# Fitting a nanobody to the helical face of a HigA antitoxin

A patch rich in alanine and glycine offers a binder few side chains to grip. The chemical problem at this site was to cover such a surface, ringed by larger nonpolar and charged residues, without crowding it or burying unpaired polar groups.

The target was a bacterial addiction module antidote protein of the HigA family: MAMKKPPHPGRQIRTALEAAGMNITDGAAHLGVTRNTLSRVVNGLAGISPEMAIRLAKAFGGTPDIWVRMQAGYDLAQAMAHQDKIKVTPLKYAQTGKEIRVD

The starting binder was a nanobody (VHH): QVQLQESGGGLVQAGGSLRLSCAASAADLSSMILGWYRQAPGKERAAAAAALPNGGNRAADSVKGRFTISRDNAKNTVYLQMNSLKPEDTAVYYCAAFDNGYTFEFYWGQGTQVTVSS

Co-folded model of the target and the binder:
Amino acid sequence: MAMKKPPHPGRQIRTALEAAGMNITDGAAHLGVTRNTLSRVVNGLAGISPEMAIRLAKAFGGTPDIWVRMQAGYDLAQAMAHQDKIKVTPLKYAQTGKEIRVD
Amino acid sequence: QVQLQESGGGLVQAGGSLRLSCAASAADLSSMILGWYRQAPGKERAAAAAALPNGGNRAADSVKGRFTISRDNAKNTVYLQMNSLKPEDTAVYYCAAFDNGYTFEFYWGQGTQVTVSS
């Protein structure tokens, strides 16, 4: 069953750091990134990039796709919370007098 | 459903050594972050050592050089070798596993008492 409001993936990174006995400074050094880069992801101010997903898997186990999918699920849930503001209009072909090719 | 069982605790004199073992059932520890935590009377549970699945090991500053975590994936077991024990190492020691690859859950053992006498 899909989570309705998944936590930001940064929460899971914080838990992995705690399990490994690392603070953010140690974790950043271990992951090969700056402390600010890791802090932003852990605190939900930035998402997990594919490169970060690879780093997390190599450092803490699992596969990069788990992190990428977790980030995508979070992003989708955030967008769904505001889906009523996303307007989509059907393509109007003959009424404009201008043909639009769809390949 | 992962079950962790610690063993090897006991009473030991200062300067002595002890080896804790933690065996797992119902899960394969090889891909997990493994750790030993301890809780002294009146204090919060704190990490003592951790073993990463890629082979990196860490120890808290207070035990660095004295405690060594290791894992034996064939026996689905994690160990803590504790050397040069001090009275301040007296605590209940807990085995923990964190599944960073699938469930993202912590699993805890029930703890084993280590008492270091002067």
């Amino acid at each position: 069953m899909a989570m309705k409001k998944p936590p930001h993936p940064g929460r899971q990174i914080r838990t992995a750091l705690e399990a490994a006995g690392m603070n953010i400074t140690d974790g950043a050094a271990h992951l090969g990134v700056t402390r600010n880069t890791l802090s932003r992801v852990v605190n939900g101010l930035a998402g997990i990039s594919p490169e970060m997903a690879i780093r997390l898997a190599k450092a803490f186990g699992g596969t990069p796709d788990i992190w990428v999918r977790m980030q995508a699920g979070y992003d989708l849930a955030q967008a769904m919370a505001h889906q009523d503001k996303i307007k989509v209009t059907p393509l109007k072909y003959a009424q404009t007098g201008k043909e639009i090719r769809v390949d | 459903q992962v079950q962790l069982q610690e063993s090897g605790g006991g009473l030991v004199q200062a300067g002595g050594s002890l080896r804790l073992s933690c065996a797992a059932s119902a899960a394969d520890l090889s891909s997990m972050i493994l750790g030993w935590y301890r809780q002294a009377p009146g204090k919060e549970r704190a990490a003592a050592a951790a073993a990463l699945p890629n082979g990196g090991n860490r120890a808290a500053d207070s035990v660095k050089g004295r405690f060594t975590i290791s894992r034996d994936n064939a026996k689905n077991t994690v160990y803590l070798q504790m050397n040069s024990l001090k009275p301040e190492d007296t605590a209940v020691y807990y085995c923990a596993a964190f599944d960073n690859g699938y469930t993202f859950e912590f699993y805890w053992g029930q703890g084993t008492q280590v008492t270091v006498s002067s």

All structures and binding outcomes described here were computed, and none was measured. Residues are numbered sequentially along each chain, not by an antibody scheme. Each trial mutated the parent sequence, the best binder up to that point, and was compared with it.

## CDR2 and CDR3 around target Phe60

Trial 1 made L52F + F104M, and predicted affinity fell sharply. In the parent, CDR2 Leu52 had rested against target Ala20, His30 and Phe60, while CDR3 Phe104 met target Gln12, Ile66, Trp67 and Met70. The variant could not be placed reliably, so its contacts were unknown. Flexible methionine may have been a poor substitute for a flat ring.

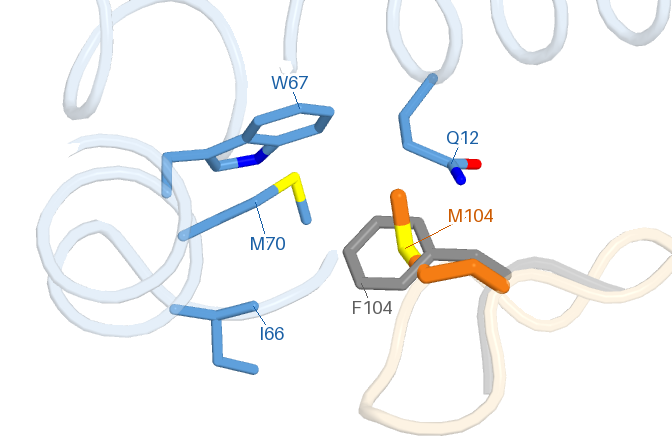
F104M overlaid on the parent's pose near target Gln12, Ile66, Trp67 and Met70, with the old side chain gray, the new one orange and target residues blue. These views use one predicted model apiece and draw its polar contacts as dashes; only those that persist from model to model count as bonds in the text.

Trial 2, L52W + N54D + F104L, ranked far lower. Binder Asn54 had hydrogen-bonded to the backbone of target Lys58, and aspartate lacks its donor amide. With no dependable complex, that change could not be separated from the bulkier residue 52 or the lost ring at 104.

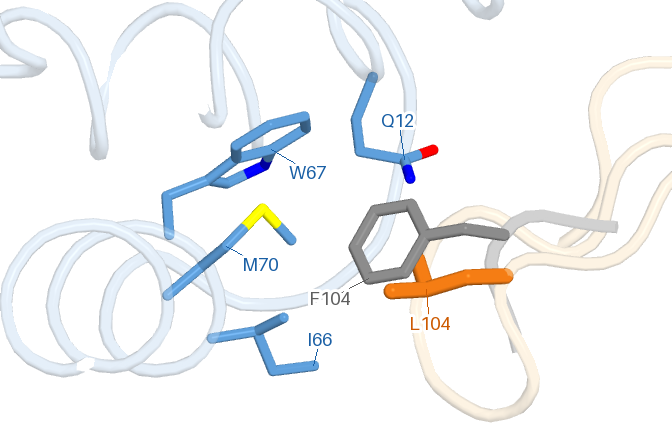
F104L overlaid on the parent's pose beside target Ile66, Trp67 and Met70.

In trial 3, L52F + N100Y was predicted to be severely damaging. CDR3 Asn100 had formed hydrogen bonds to the backbone of target Phe60 and Gly61. Tyrosine may have been too large so near the main chain, although the binding mode was too uncertain to tell.

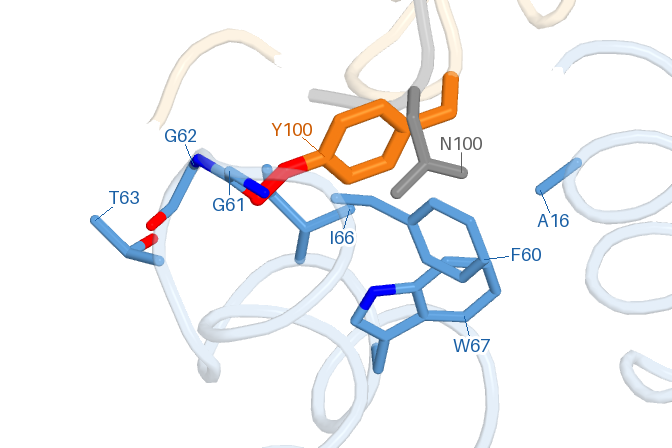
N100Y with target Phe60, Gly61, Gly62 and Trp67.

Trial 4, L52Y + N54Y, was expected to reduce affinity greatly. No trustworthy arrangement emerged. Two large rings in CDR2 might have crowded the target surface between Ala20 and Lys58, besides removing the binder's Asn54 amide.

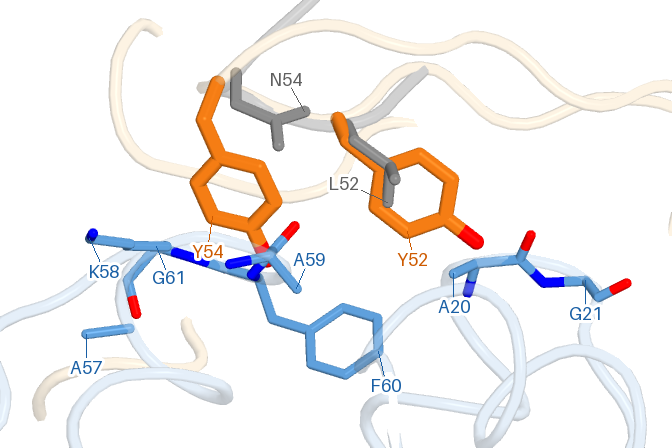
L52Y + N54Y overlaid on the parent's pose near target Ala20, Lys58 and Phe60.

Trial 5 introduced F98L + N100V, and predicted affinity rose. In CDR3, Leu98 covered target Thr15, Ala16 and Ala19, just as phenylalanine had. Val100 gave up the backbone hydrogen bonds but lay against target Phe60, Gly61 and Trp67. Elsewhere, binder Arg58 gained a hydrogen bond to the target's Ala20 backbone, while binder Phe104 lost touch with target Ile66. Compact nonpolar side chains apparently suited this surface, though neither mutation could be credited alone. Both entered the parent sequence.

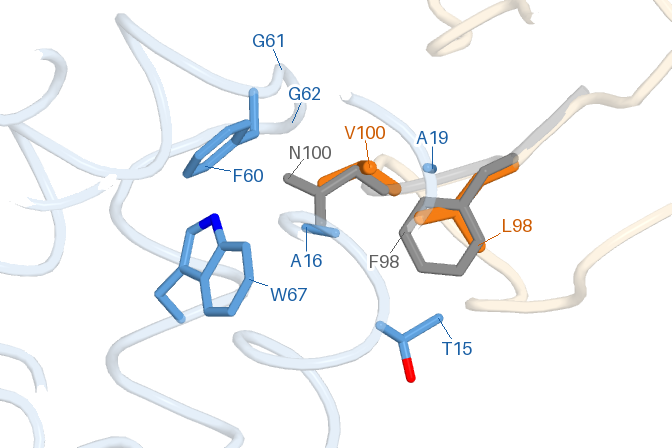
F98L + N100V against target Thr15, Ala16, Ala19, Phe60, Gly61 and Trp67.

## The binder's contacts along target residues 12 to 20

Trial 6, L52F + T103E + F106L, was predicted to be tolerated, ranking about level with the parent. Binder Phe52 kept target Ala20 and exchanged His30 for Met22 and Phe60. CDR3 Leu106 held target Thr15 but released Glu18 and Ala19, while framework Tyr37 gained a hydrogen bond to the backbone of that alanine. Binder residue 103 had no lasting contact in either form. Gains and losses seemed to cancel, and the parent was retained.

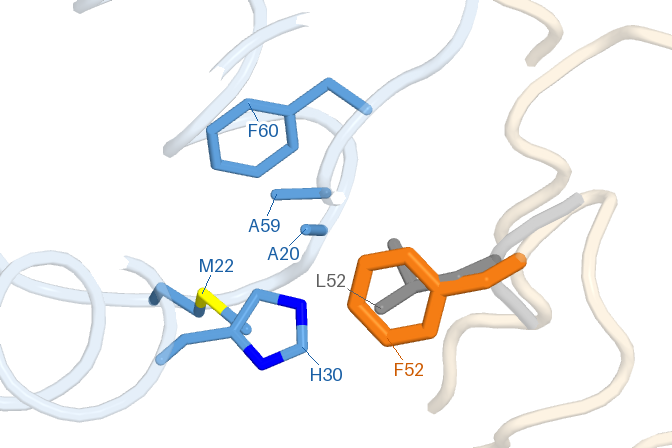
L52F among target Ala20, Met22, His30 and Phe60.

With P53M + F104S + F106W in trial 7, predicted affinity dropped steeply. Binder Pro53 had touched target Phe60, and binder Phe106 had lain along target Thr15, Glu18 and Ala19. No credible complex was found. Serine would have left target Trp67 and Met70 largely uncovered, but a loosened CDR2 or an oversized tryptophan could also have contributed.

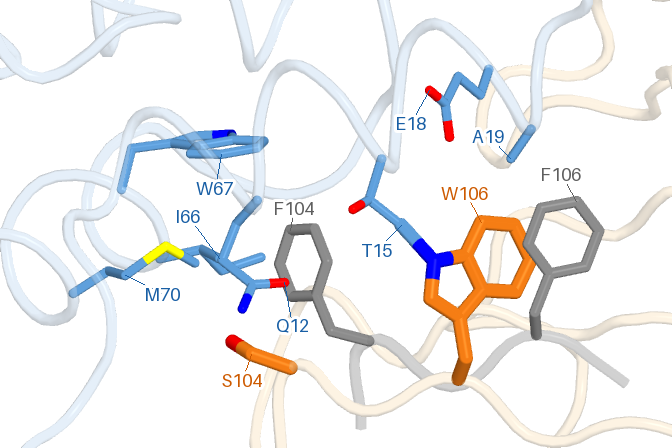
F104S + F106W near target Thr15, Ala19, Trp67 and Met70.

Trial 8, L34F + F104V, ranked much lower. CDR1 Leu34 had made no persistent target contact, so any effect there was probably on the nanobody's own packing. Valine at 104 was perhaps too short to span target Gln12, Trp67 and Met70, but the variant's position remained unresolved.

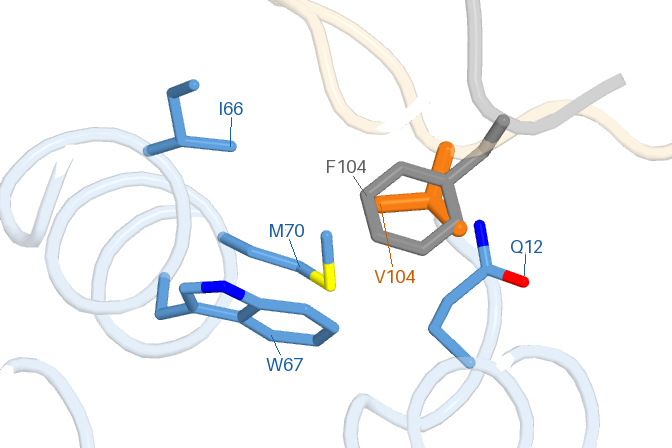
F104V beside target Gln12, Trp67 and Met70.

Trial 9, I33L + L98H, was expected to reduce affinity. CDR1 Leu33 preserved isoleucine's contacts with target Ala16, Ala19, Ala20 and Phe60. Binder His98 kept target Thr15 and Ala16 but lost Ala19, and binder Tyr37 lost a hydrogen bond to the target's Glu18 backbone. A polar ring over alanine methyl groups was the likelier liability.

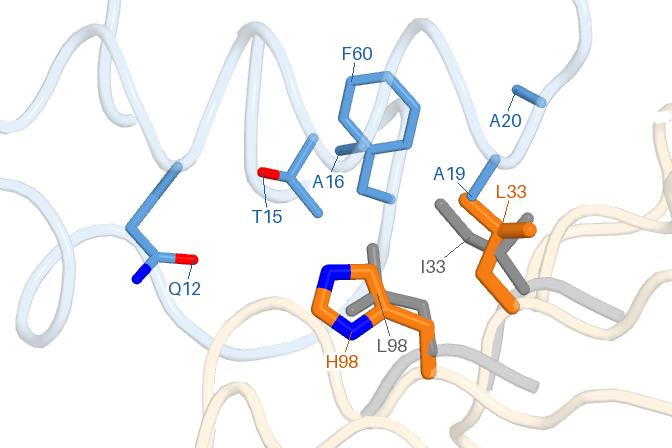
I33L + L98H against target Thr15, Ala16, Ala19, Ala20 and Phe60.

Trial 10 combined L52F + F104A and ranked far lower, with no reliable placement. Because the parent had tolerated L52F within trial 6, suspicion fell on the binder's Ala104, whose methyl group could hardly replace a ring against target Trp67 and Met70.

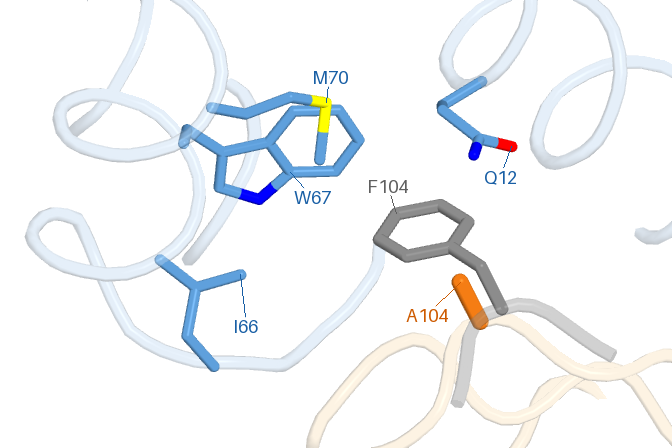
F104A overlaid on the parent's pose near target Gln12, Trp67 and Met70.

In trial 11, I33L + F104A was predicted to be highly damaging. The variant again lacked a convincing binding mode. Binder Leu33 had kept its contacts in trial 9, so the ring removal shared with trial 10 was the more plausible cause.

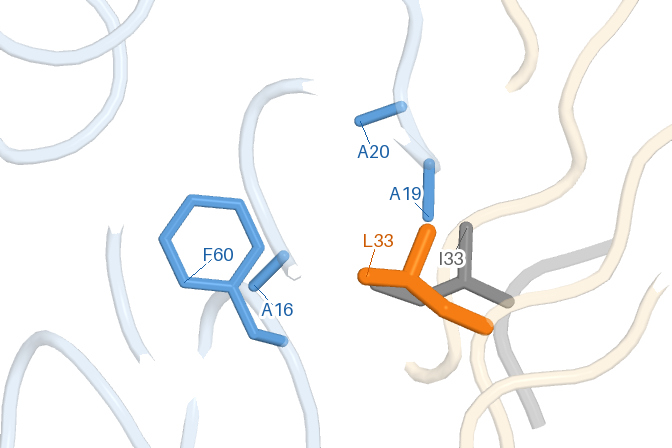
I33L with target Ala16, Ala19, Ala20 and Phe60.

Trial 12 made N54P + L98I, and predicted affinity fell a long way. Proline could not reproduce the Asn54 hydrogen bond to target Lys58 and may have bent CDR2. Isoleucine branches nearer the backbone than leucine, which might have spoiled the fit over target Ala16. Without a dependable structure, both explanations stayed open.

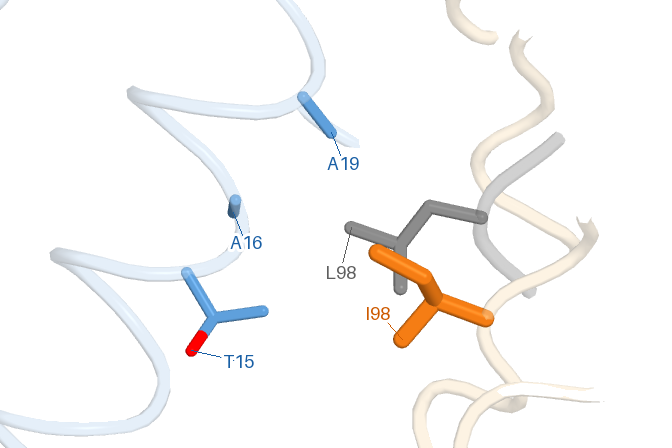
L98I beside target Thr15, Ala16 and Ala19.

Trial 13, L98Q + F104Y + F106T, was expected to reduce affinity substantially. All three mutations added polar groups where CDR3 had presented hydrocarbon to the target, from Gln12 to Ala19 and at Trp67 and Met70. Stripping water from those groups may have been costly, though no clear pose was available to confirm it.

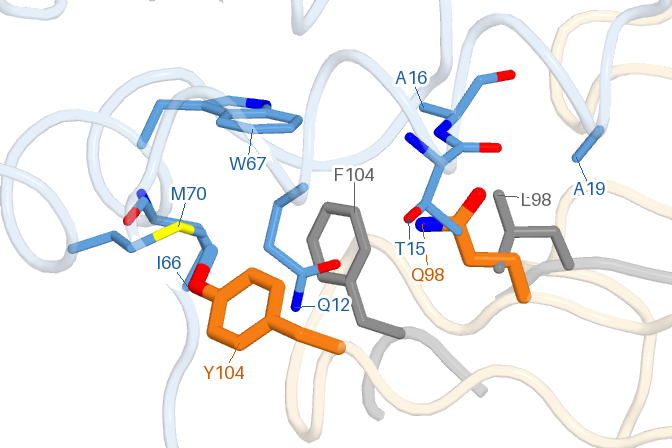
L98Q + F104Y near target Thr15, Ala16, Ala19, Trp67 and Met70.

## The CDR loops from target Trp67 to Met22

Trial 14, V100S + F104P, ranked far below the parent. Both binder positions had touched target Trp67, so the pair probably stripped away much of its nonpolar cover, and proline may also have distorted CDR3. The variant could not be positioned with confidence.

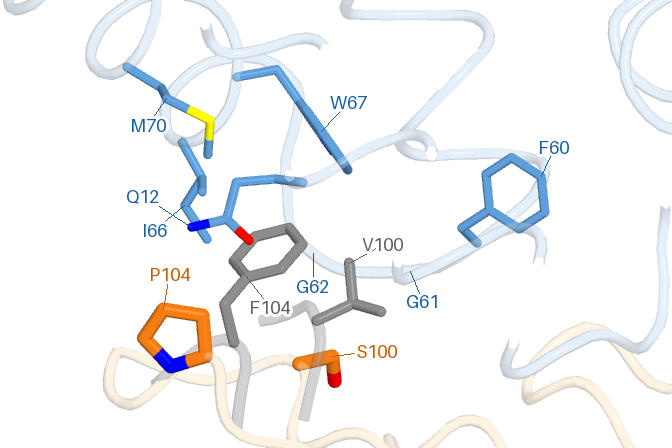
V100S + F104P overlaid on the parent's pose near target Phe60, Gly61, Trp67 and Met70.

Trial 15, I33L + T103E + F106L, was predicted to be advantageous. Binder Leu33 kept target Ala19, Ala20 and Phe60 but left Ala16. Binder Leu106 touched only target Thr15, and Glu103 had no steady partner. As in trial 6, binder Tyr37 hydrogen-bonded to the target's Ala19 backbone and packed against that residue, suggesting that a smaller residue 106 made room for it. Binder Leu52 also reached target Met22. Several contacts were lost, so the gain was only partly explained. All three mutations were carried forward.

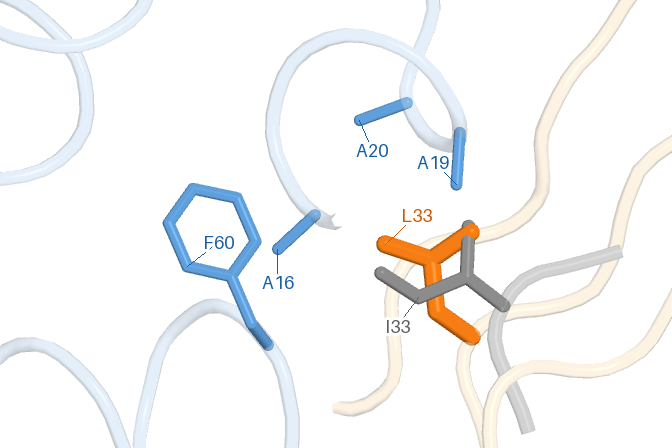
I33L against target Ala16, Ala19, Ala20 and Phe60.

Trial 16, L52F + D99V, was expected to enhance affinity. Binder Phe52 retained target Met22 and His30 and added Ala20, consistent with a broader ring filling that nonpolar patch. Binder Leu106 reached target Ala19, and binder Arg58 packed against target Asp26 while losing its hydrogen bond to the Ala20 backbone. CDR3 residue 99 made no steady target contact before or after, but an indirect benefit from removing its charge remained possible. Both mutations were kept.

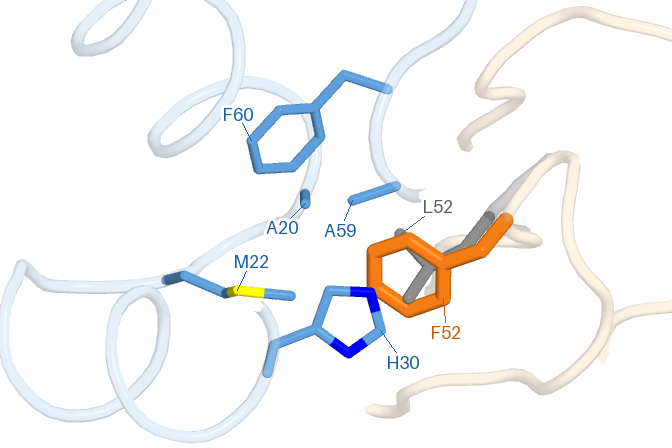
L52F with target Ala20, Met22, His30 and Phe60.

## The assembled interface

The best design carried I33L + L52F + F98L + D99V + N100V + T103E + F106L. It ranked far higher than the start, and its predicted interface was moderately confident.

Its sequence was: QVQLQESGGGLVQAGGSLRLSCAASAADLSSMLLGWYRQAPGKERAAAAAAFPNGGNRAADSVKGRFTISRDNAKNTVYLQMNSLKPEDTAVYYCAALVVGYEFELYWGQGTQVTVSS

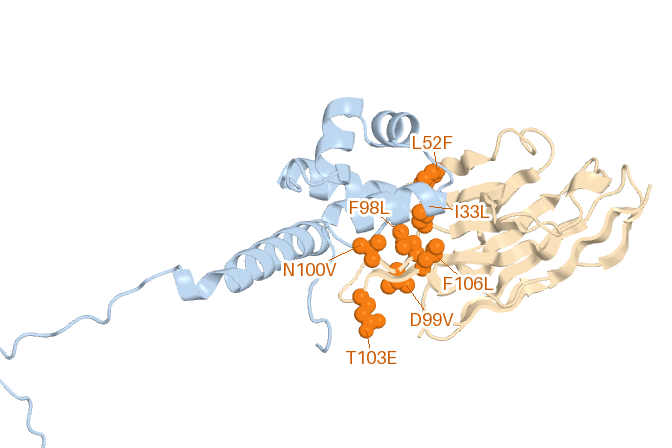
The final complex, with the target pale blue, the binder pale orange and side chains that differ from the start as orange spheres.

## What the predictions favored at this site

The predictions favored aliphatic side chains over the target's small residues: leucine at binder positions 33, 98 and 106 for target Ala16, Ala19 and Ala20, and valine at 100 beside target Gly61, Gly62 and Trp67. Phenylalanine suited position 104, against target Trp67 and Met70. Position 52 accepted leucine or phenylalanine near target Met22 and His30, with phenylalanine in the best design.

Polar contacts completed the interface. Binder Tyr37 hydrogen-bonded to the target's Ala19 backbone, and binder Arg58 bonded to the Gly21 backbone and formed a salt bridge with target Asp26. Binder Pro53 and Asn54 lay against target residues 58 to 60.

The predictions argued most consistently against replacing binder Phe104, even with tyrosine. Variants that replaced Asn54, put polar residues at 98, or placed tyrosine or serine at 100 also ranked lower. Every trial changed several residues, so these preferences remained inferences from combinations.